Q: A tyrosine on a strand of the target, a Uma2 family endonuclease from Cytophagales, sits amid the site this minibinder covers.

The target is: MTASQPILKTYTFDEYVALEQSEGIRYEYWDGQVIAMAGTTKRHNRIVQSLSRILYPFAQRNGCDVYTENVRQKLKTGQRYVYPDIIYTCDSADLENDMGVWVSSPSLLVEVVSNSTQSKDFHEKRPHYTKLPSLLYYLLVSQTDYRVEVFERNVDFWKYQVIEGADAIVNLPLLAITLSLKVIYEGISLASD

The starting binder is: MERIIKVGNKEFLAIKDENGITTVPSERYSGVENTSKNIVTFEFSEDGFDYDEAQEIAKEIRK

Folding the sequences together gives this model.
């Protein structure tokens, strides 16, 4: 998904919320800058659905929750709100407030990405996500190949993995989650790996 | 086994040991492994990670 050009006006948070409501589309918010989010494709939606179906049972068993639409991820510094494709949180404060419109302390964030480019938005977001103290995993899931990229938090470093192939398995041991690429991409026509 | 991986105008030495583990010495990455054709692993500190570079290294290792 390619982000639209930023609007040149600086917005307060209230103005940003009003803009979303009046236009009926989502915007990211970056310290007064708003960035319109483009709509997604059926392919993107189907992959998000598959991931949600896989993740939801893990969330239920582990006392966590998972969100896929219109819930913001609040970033650690500044006034910054983004919309990852999937937000997975096990944090009690996030779970207690079912009327809240953002998550503060996710354990897992997922973006379903196009193969055309790694946009600046995706590249710029990883450093902000890895600053979230609660975050254990950040996943980039390809729309065009059997491919998942995993950022995993460790004590003194991060681990980055590139996992490819229809028969490949993603293991997220810090959350006791397993994802099969075959299941993620079921019904999706992809280039062979 | 050794091979040279070219990414942009940089060259990286990839060393594959007898167990199939590939290491790429680099000041940016503490380790790079190819434990199977379908997994490539990098370990990094926050300040040393170049995403575009890591992706190209992973692509070249898998060839």
């Amino acid at each position: 998904m390619t982000a639209s050009q930023p609007i040149l006006k600086t917005y307060t948070f209230d103005e940003y919320v009003a803009l979303e409501q009046s236009e009926g589309i989502r915007y990211e918010y970056w310290d007064g800058q708003v960035i319109a989010m483009a709509g997604t494709t059926k392919r993107h939606n189907r992959i998000v659905q598959s991931l949600s179906r896989i993740l939801y049972p893990f969330a239920q068993r582990n006392g966590c929750d998972v969100y896929t639409e219109n819930v913001r991820q609040k970033l650690k510094t500044g006034q910054r709100y983004v919309y990852p494709d999937i937000i997975y949180t096990c944090d009690s404060a996030d779970l207690e407030n079912d009327m809240g419109v953002w998550v503060s302390s996710p354990s897992l964030l997922v973006e379903v990405v196009s193969n055309s480019t790694q946009s600046k938005d995706f590249h710029e977001k990883r450093p902000h996500y890895t600053k979230l103290p609660s975050l254990l995993y950040y996943l980039l899931v390809s729309q065009t190949d059997y491919r998942v990229e995993v950022f995993e938090r460790n004590v003194d470093f991060w681990k980055y993995q590139v996992i490819e192939g229809a028969d490949a398995i993603v293991n997220l041991p810090l959350l006791a989650i397993t994802l099969s690429l075959k299941v993620i991409y079921e019904g999706i026509s992809l280039a062979s790996d | 086994m050794e091979r040279i991986i070219k990414v942009g105008n940089k060259e990286f030495l990839a060393i594959k040991d007898e167990n199939g583990i590939t290491t790429v010495p680099s000041e940016r990455y503490s380790g790079v492994e190819n434990t199977s054709k379908n997994i490539v692993t990098f370990e990094f500190s926050e300040d040393g990670f170049d995403y575009d570079e890591a992706q190209e290294i992973a692509k070249e290792i898998r060839k």

How do they meet?

A: That tyrosine is Y160. Binder residues 38 to 44 run alongside its strand, pairing backbone to backbone, while the binder's helix lies over the neighbouring side chains. All structures here, and every rise or fall in binding, come from computation, with no measurement to confirm them.

Q: The first step is F44->V, in the binder's pairing strand. What happens?

A: Predicted binding is weaker. F44 rests against the target's F151, W158 and Y160 and shares a backbone hydrogen bond with W158. With valine, the model finds no reliable placement for the binder. Valine suits strands, but is probably too small to cover these rings.

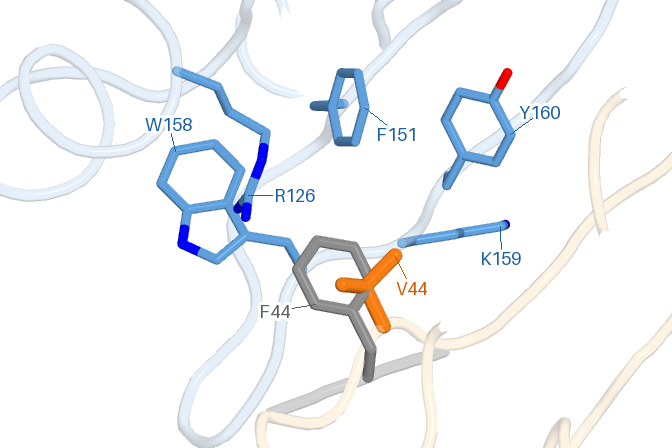
F44->V near the target's F151, W158 and Y160, with the old side chain gray, the new one orange and target residues blue. Dashes in these pictures mark polar contacts in a single prediction; some don't hold up in repeat predictions, and the text doesn't count them.

Q: And F49->A, in the loop after that strand?

A: The binder is less likely to bind, by the model. F49 lies against the target's F151 and Y160, and the alanine variant has no dependable docking. A methyl group presumably leaves too much of that surface uncovered.

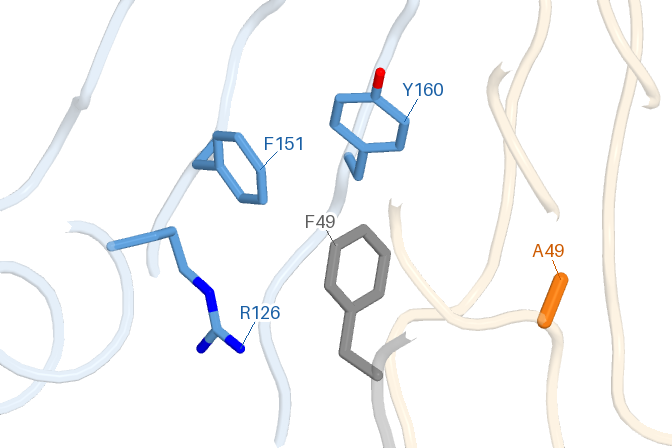
F49->A, laid onto the earlier design's pose, with the target's R126, F151 and Y160.

Q: What about F44->I?

A: Predicted affinity is lower, and the binder's placement is uncertain. Isoleucine is larger than valine, yet neither replaces phenylalanine, which suggests that the target's F151, W158 and Y160 favor a broad, flat partner.

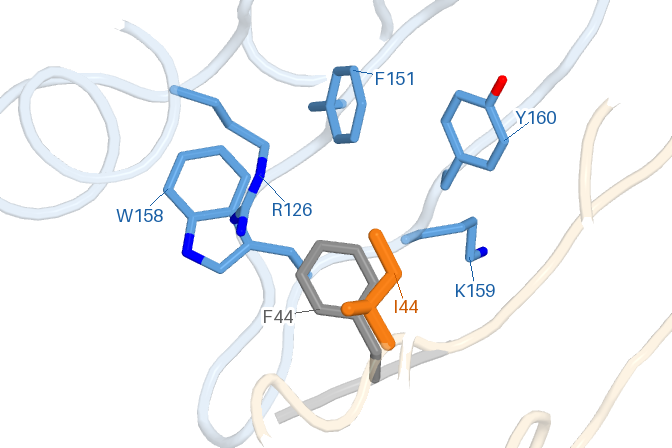
F44->I beside the target's F151, W158 and Y160.

Q: How does F42->N fare, in the same strand?

A: The modelled interaction gets weaker. F42 meets the target's Y160 through both a backbone hydrogen bond and side-chain packing. No trustworthy complex emerges with asparagine, which is small, polar and probably a poor cover for the tyrosine ring.

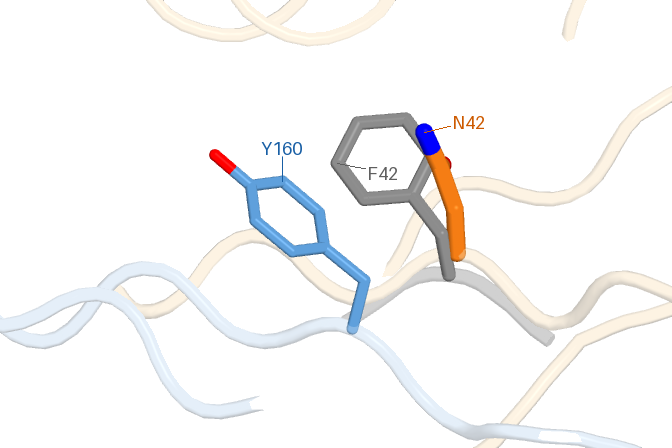
F42->N next to the target's Y160.

Q: What does Y51->F do, in the binder's helix?

A: Predicted affinity is about the same, so the starting design stays the baseline. Y51 hydrogen-bonds to the target's Q118 and E149 and packs against L140, F151 and Y160. Phenylalanine loses those bonds and the L140 contact, but keeps F151 and Y160 and reaches R126. The hydroxyl seems dispensable.

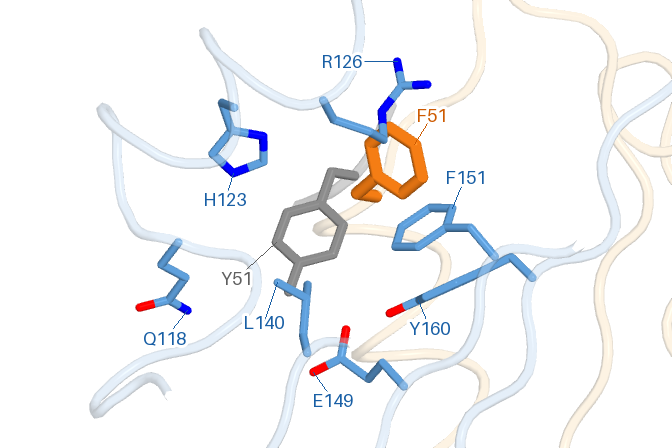
Y51->F among the target's Q118, R126, E149, F151 and Y160.

Q: And its neighbour, D52->E?

A: Predicted binding hardly changes. D52 only grazes the target's H123, whereas the longer glutamate rests on it and hydrogen-bonds to both H123 and S119. Such bonds may gain little where water competes for them.

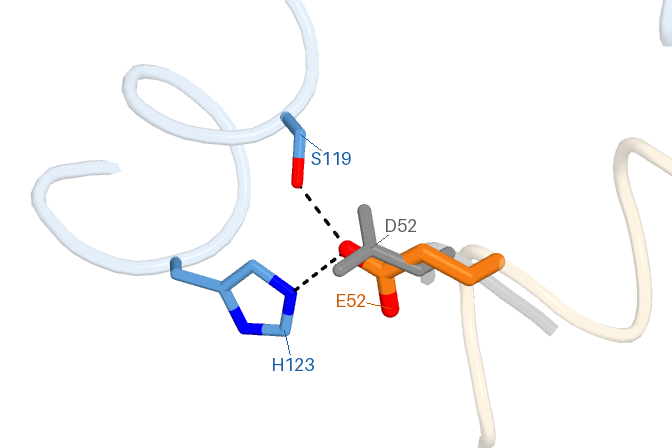
D52->E with the target's S119 and H123.

Q: What comes of I39->M, in the pairing strand?

A: The modelled interaction holds steady. Isoleucine touches the target's I163, and methionine reaches Q161 as well, while the binder's T41 loses its hydrogen bond to Q161. Either hydrophobic side chain appears to serve.

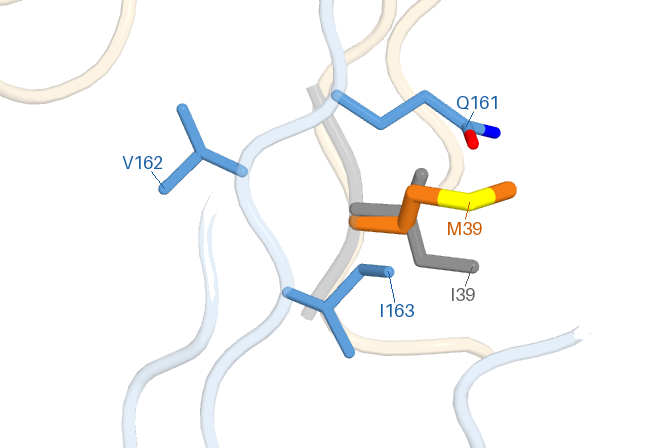
I39->M near the target's Q161 and I163.

Q: What about Q55->R, in the helix?

A: Predicted affinity is higher, and this becomes the baseline. Glutamine only brushes the target's Q118, R147, E149 and Y160. Arginine forms a salt bridge with E149 and a hydrogen bond to Q118, and the binder's D52 gains a hydrogen bond to H123. Reaching the acidic E149 apparently outweighs sitting near the positive R147.

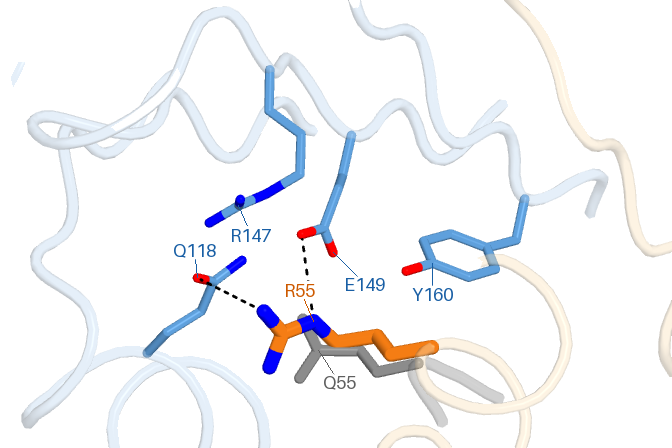
Q55->R with the target's Q118, R147, E149 and Y160.

Q: With R55 in place, how does Y51->I do?

A: The binder is about as likely to bind, by the model. Isoleucine gives up the hydrogen bonds to the target's Q118 and E149 and the contact with L140, but still packs against F122, F151 and Y160. The binder's R55 is also no longer close to R147. A ring seems optional here, and Y51 stays.

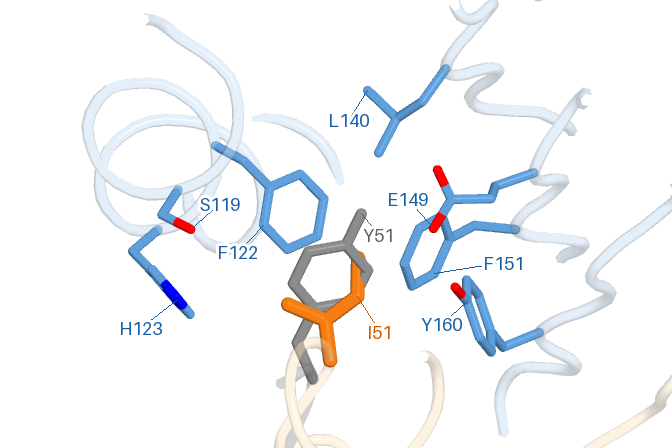
Y51->I among the target's F122, E149, F151 and Y160.

Q: And A54->K, also in the helix?

A: Predicted binding is weaker. A54 sits against the target's Y160, and with lysine the model cannot place the binder with confidence. There is probably no room for a long, charged side chain.

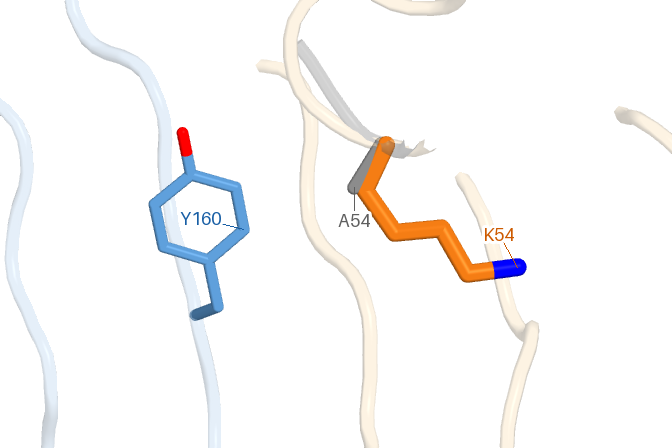
A54->K beside the target's Y160.

Q: What does N38->A do, in the loop before the pairing strand?

A: It leaves predicted affinity essentially unchanged. Both residues make the same backbone hydrogen bond with the target's E164, which needs no particular side chain.

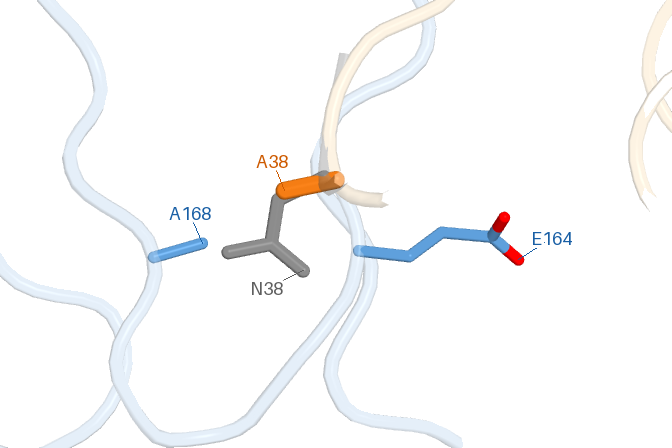
N38->A near the target's E164 and A168.

Q: And V40->L, within that strand?

A: The modelled interaction is much the same. The backbone hydrogen bond with the target's V162 persists. The binder's A58 loses touch with V162, while its N38 gains a hydrogen bond to the E164 backbone. The extra bulk is tolerated but not carried forward.

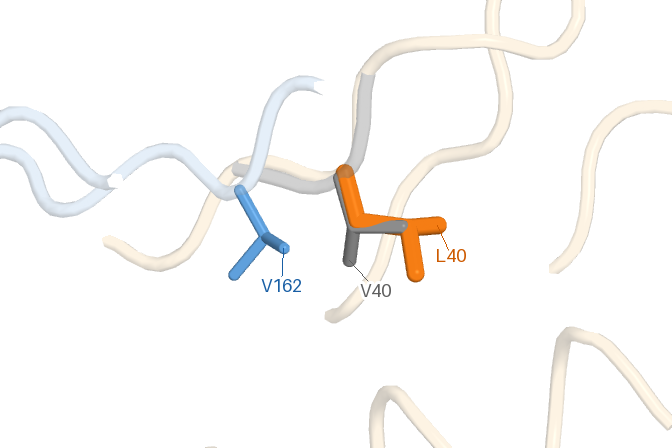
V40->L next to the target's V162.

Q: What happens with R62->F, near the end of the helix?

A: Predicted binding is far stronger, making this the new baseline. Arginine forms a salt bridge with the target's E164. Phenylalanine gives that up and lies across both V162 and E164. Elsewhere, the binder's N38 bonds to the E164 backbone, F44 meets R126 and R55 packs against E149. Covering the hydrophobic V162 is plausibly worth more than an exposed charge pair.

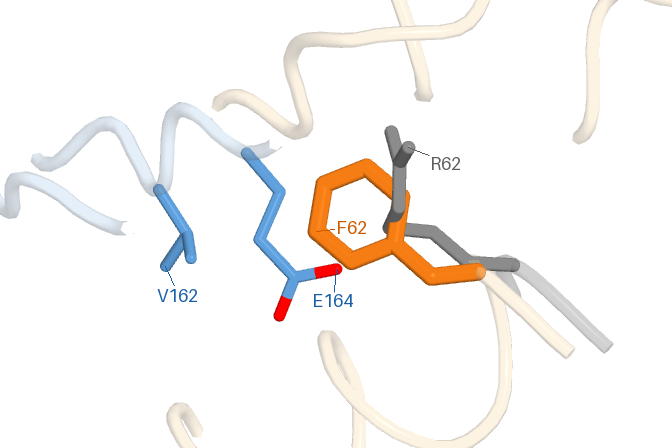
R62->F with the target's V162 and E164.

Q: What about G31->K, in the binder strand preceding the pairing one?

A: Predicted affinity is higher, and the substitution joins the baseline. Neither glycine nor lysine makes lasting contact with the target, though the binder's N38 gains a hydrogen bond to D167 and its Y51 now touches S119. The contacts offer no direct explanation. Replacing a flexible glycine might steady the binder's sheet.

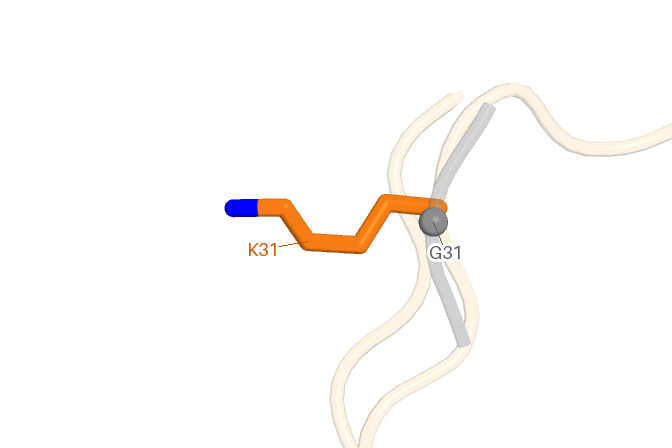
G31->K, with no target residue close enough to be drawn.

Q: How does F62->Y fare?

A: The modelled interaction gets much weaker, so F62 stays. Tyrosine still packs against the target's V162 and E164 and adds a hydrogen bond to the V162 backbone, while the binder's N38 loses its bond to D167. These changes hardly account for so large a drop. Perhaps the hydroxyl is costly to bury beside the paired strands.

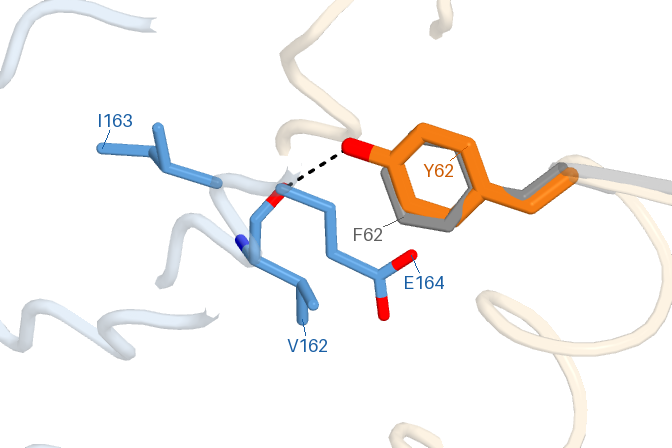
F62->Y near the target's V162, I163 and E164.

Q: And Y51->V?

A: The binder is less likely to bind, by the model. In this baseline, Y51 hydrogen-bonds to the target's Q118 and E149 and packs widely, including against F122, L140, F151 and Y160. Valine keeps only a contact with H123, although the binder's E46 gains a hydrogen bond to T130. Phenylalanine and isoleucine, tolerated on earlier baselines, both reach F151 and Y160, so valine is probably too short.

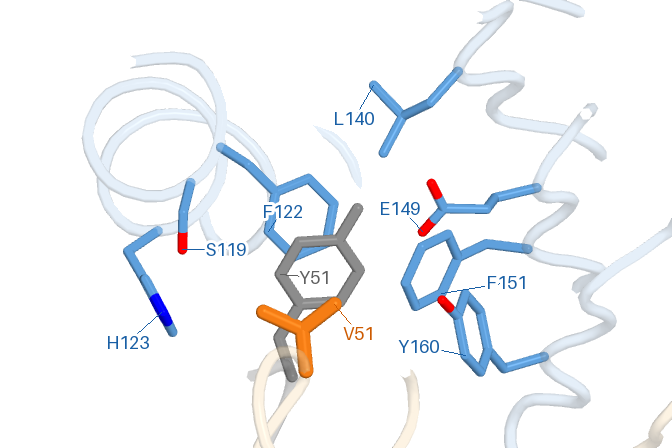
Y51->V among the target's F122, H123, F151 and Y160.

Q: Which design is best overall?

A: The one carrying Q55->R, R62->F and G31->K, whose predicted binding is far stronger than the starting design's, with a confidently modelled interface.

Its sequence is: MERIIKVGNKEFLAIKDENGITTVPSERYSKVENTSKNIVTFEFSEDGFDYDEAREIAKEIFK

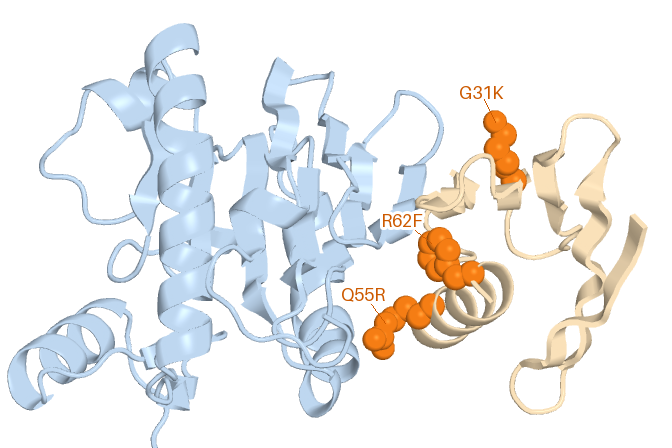
The whole final complex, with the target pale blue, the binder pale orange and the side chains that differ from the start as orange spheres.

Q: What does this target want from a binder?

A: The predictions favor a strand that pairs with the target's backbone from W158 to E164, with phenylalanines at binder positions 42, 44 and 49 covering the aromatic patch of F151, W158 and Y160. Position 51 needs enough hydrophobic reach to meet F151 and Y160, and alanine fits at 54. They also favor arginine at 55 facing E149, phenylalanine at 62 over V162, and lysine over glycine at 31, away from the interface. Positions 38, 39, 40 and 52 accept the modest changes tried.

They disfavor shrinking those phenylalanines, valine at 51, lysine at 54 and tyrosine at 62. An extra hydrogen bond alone is no promise of stronger predicted binding.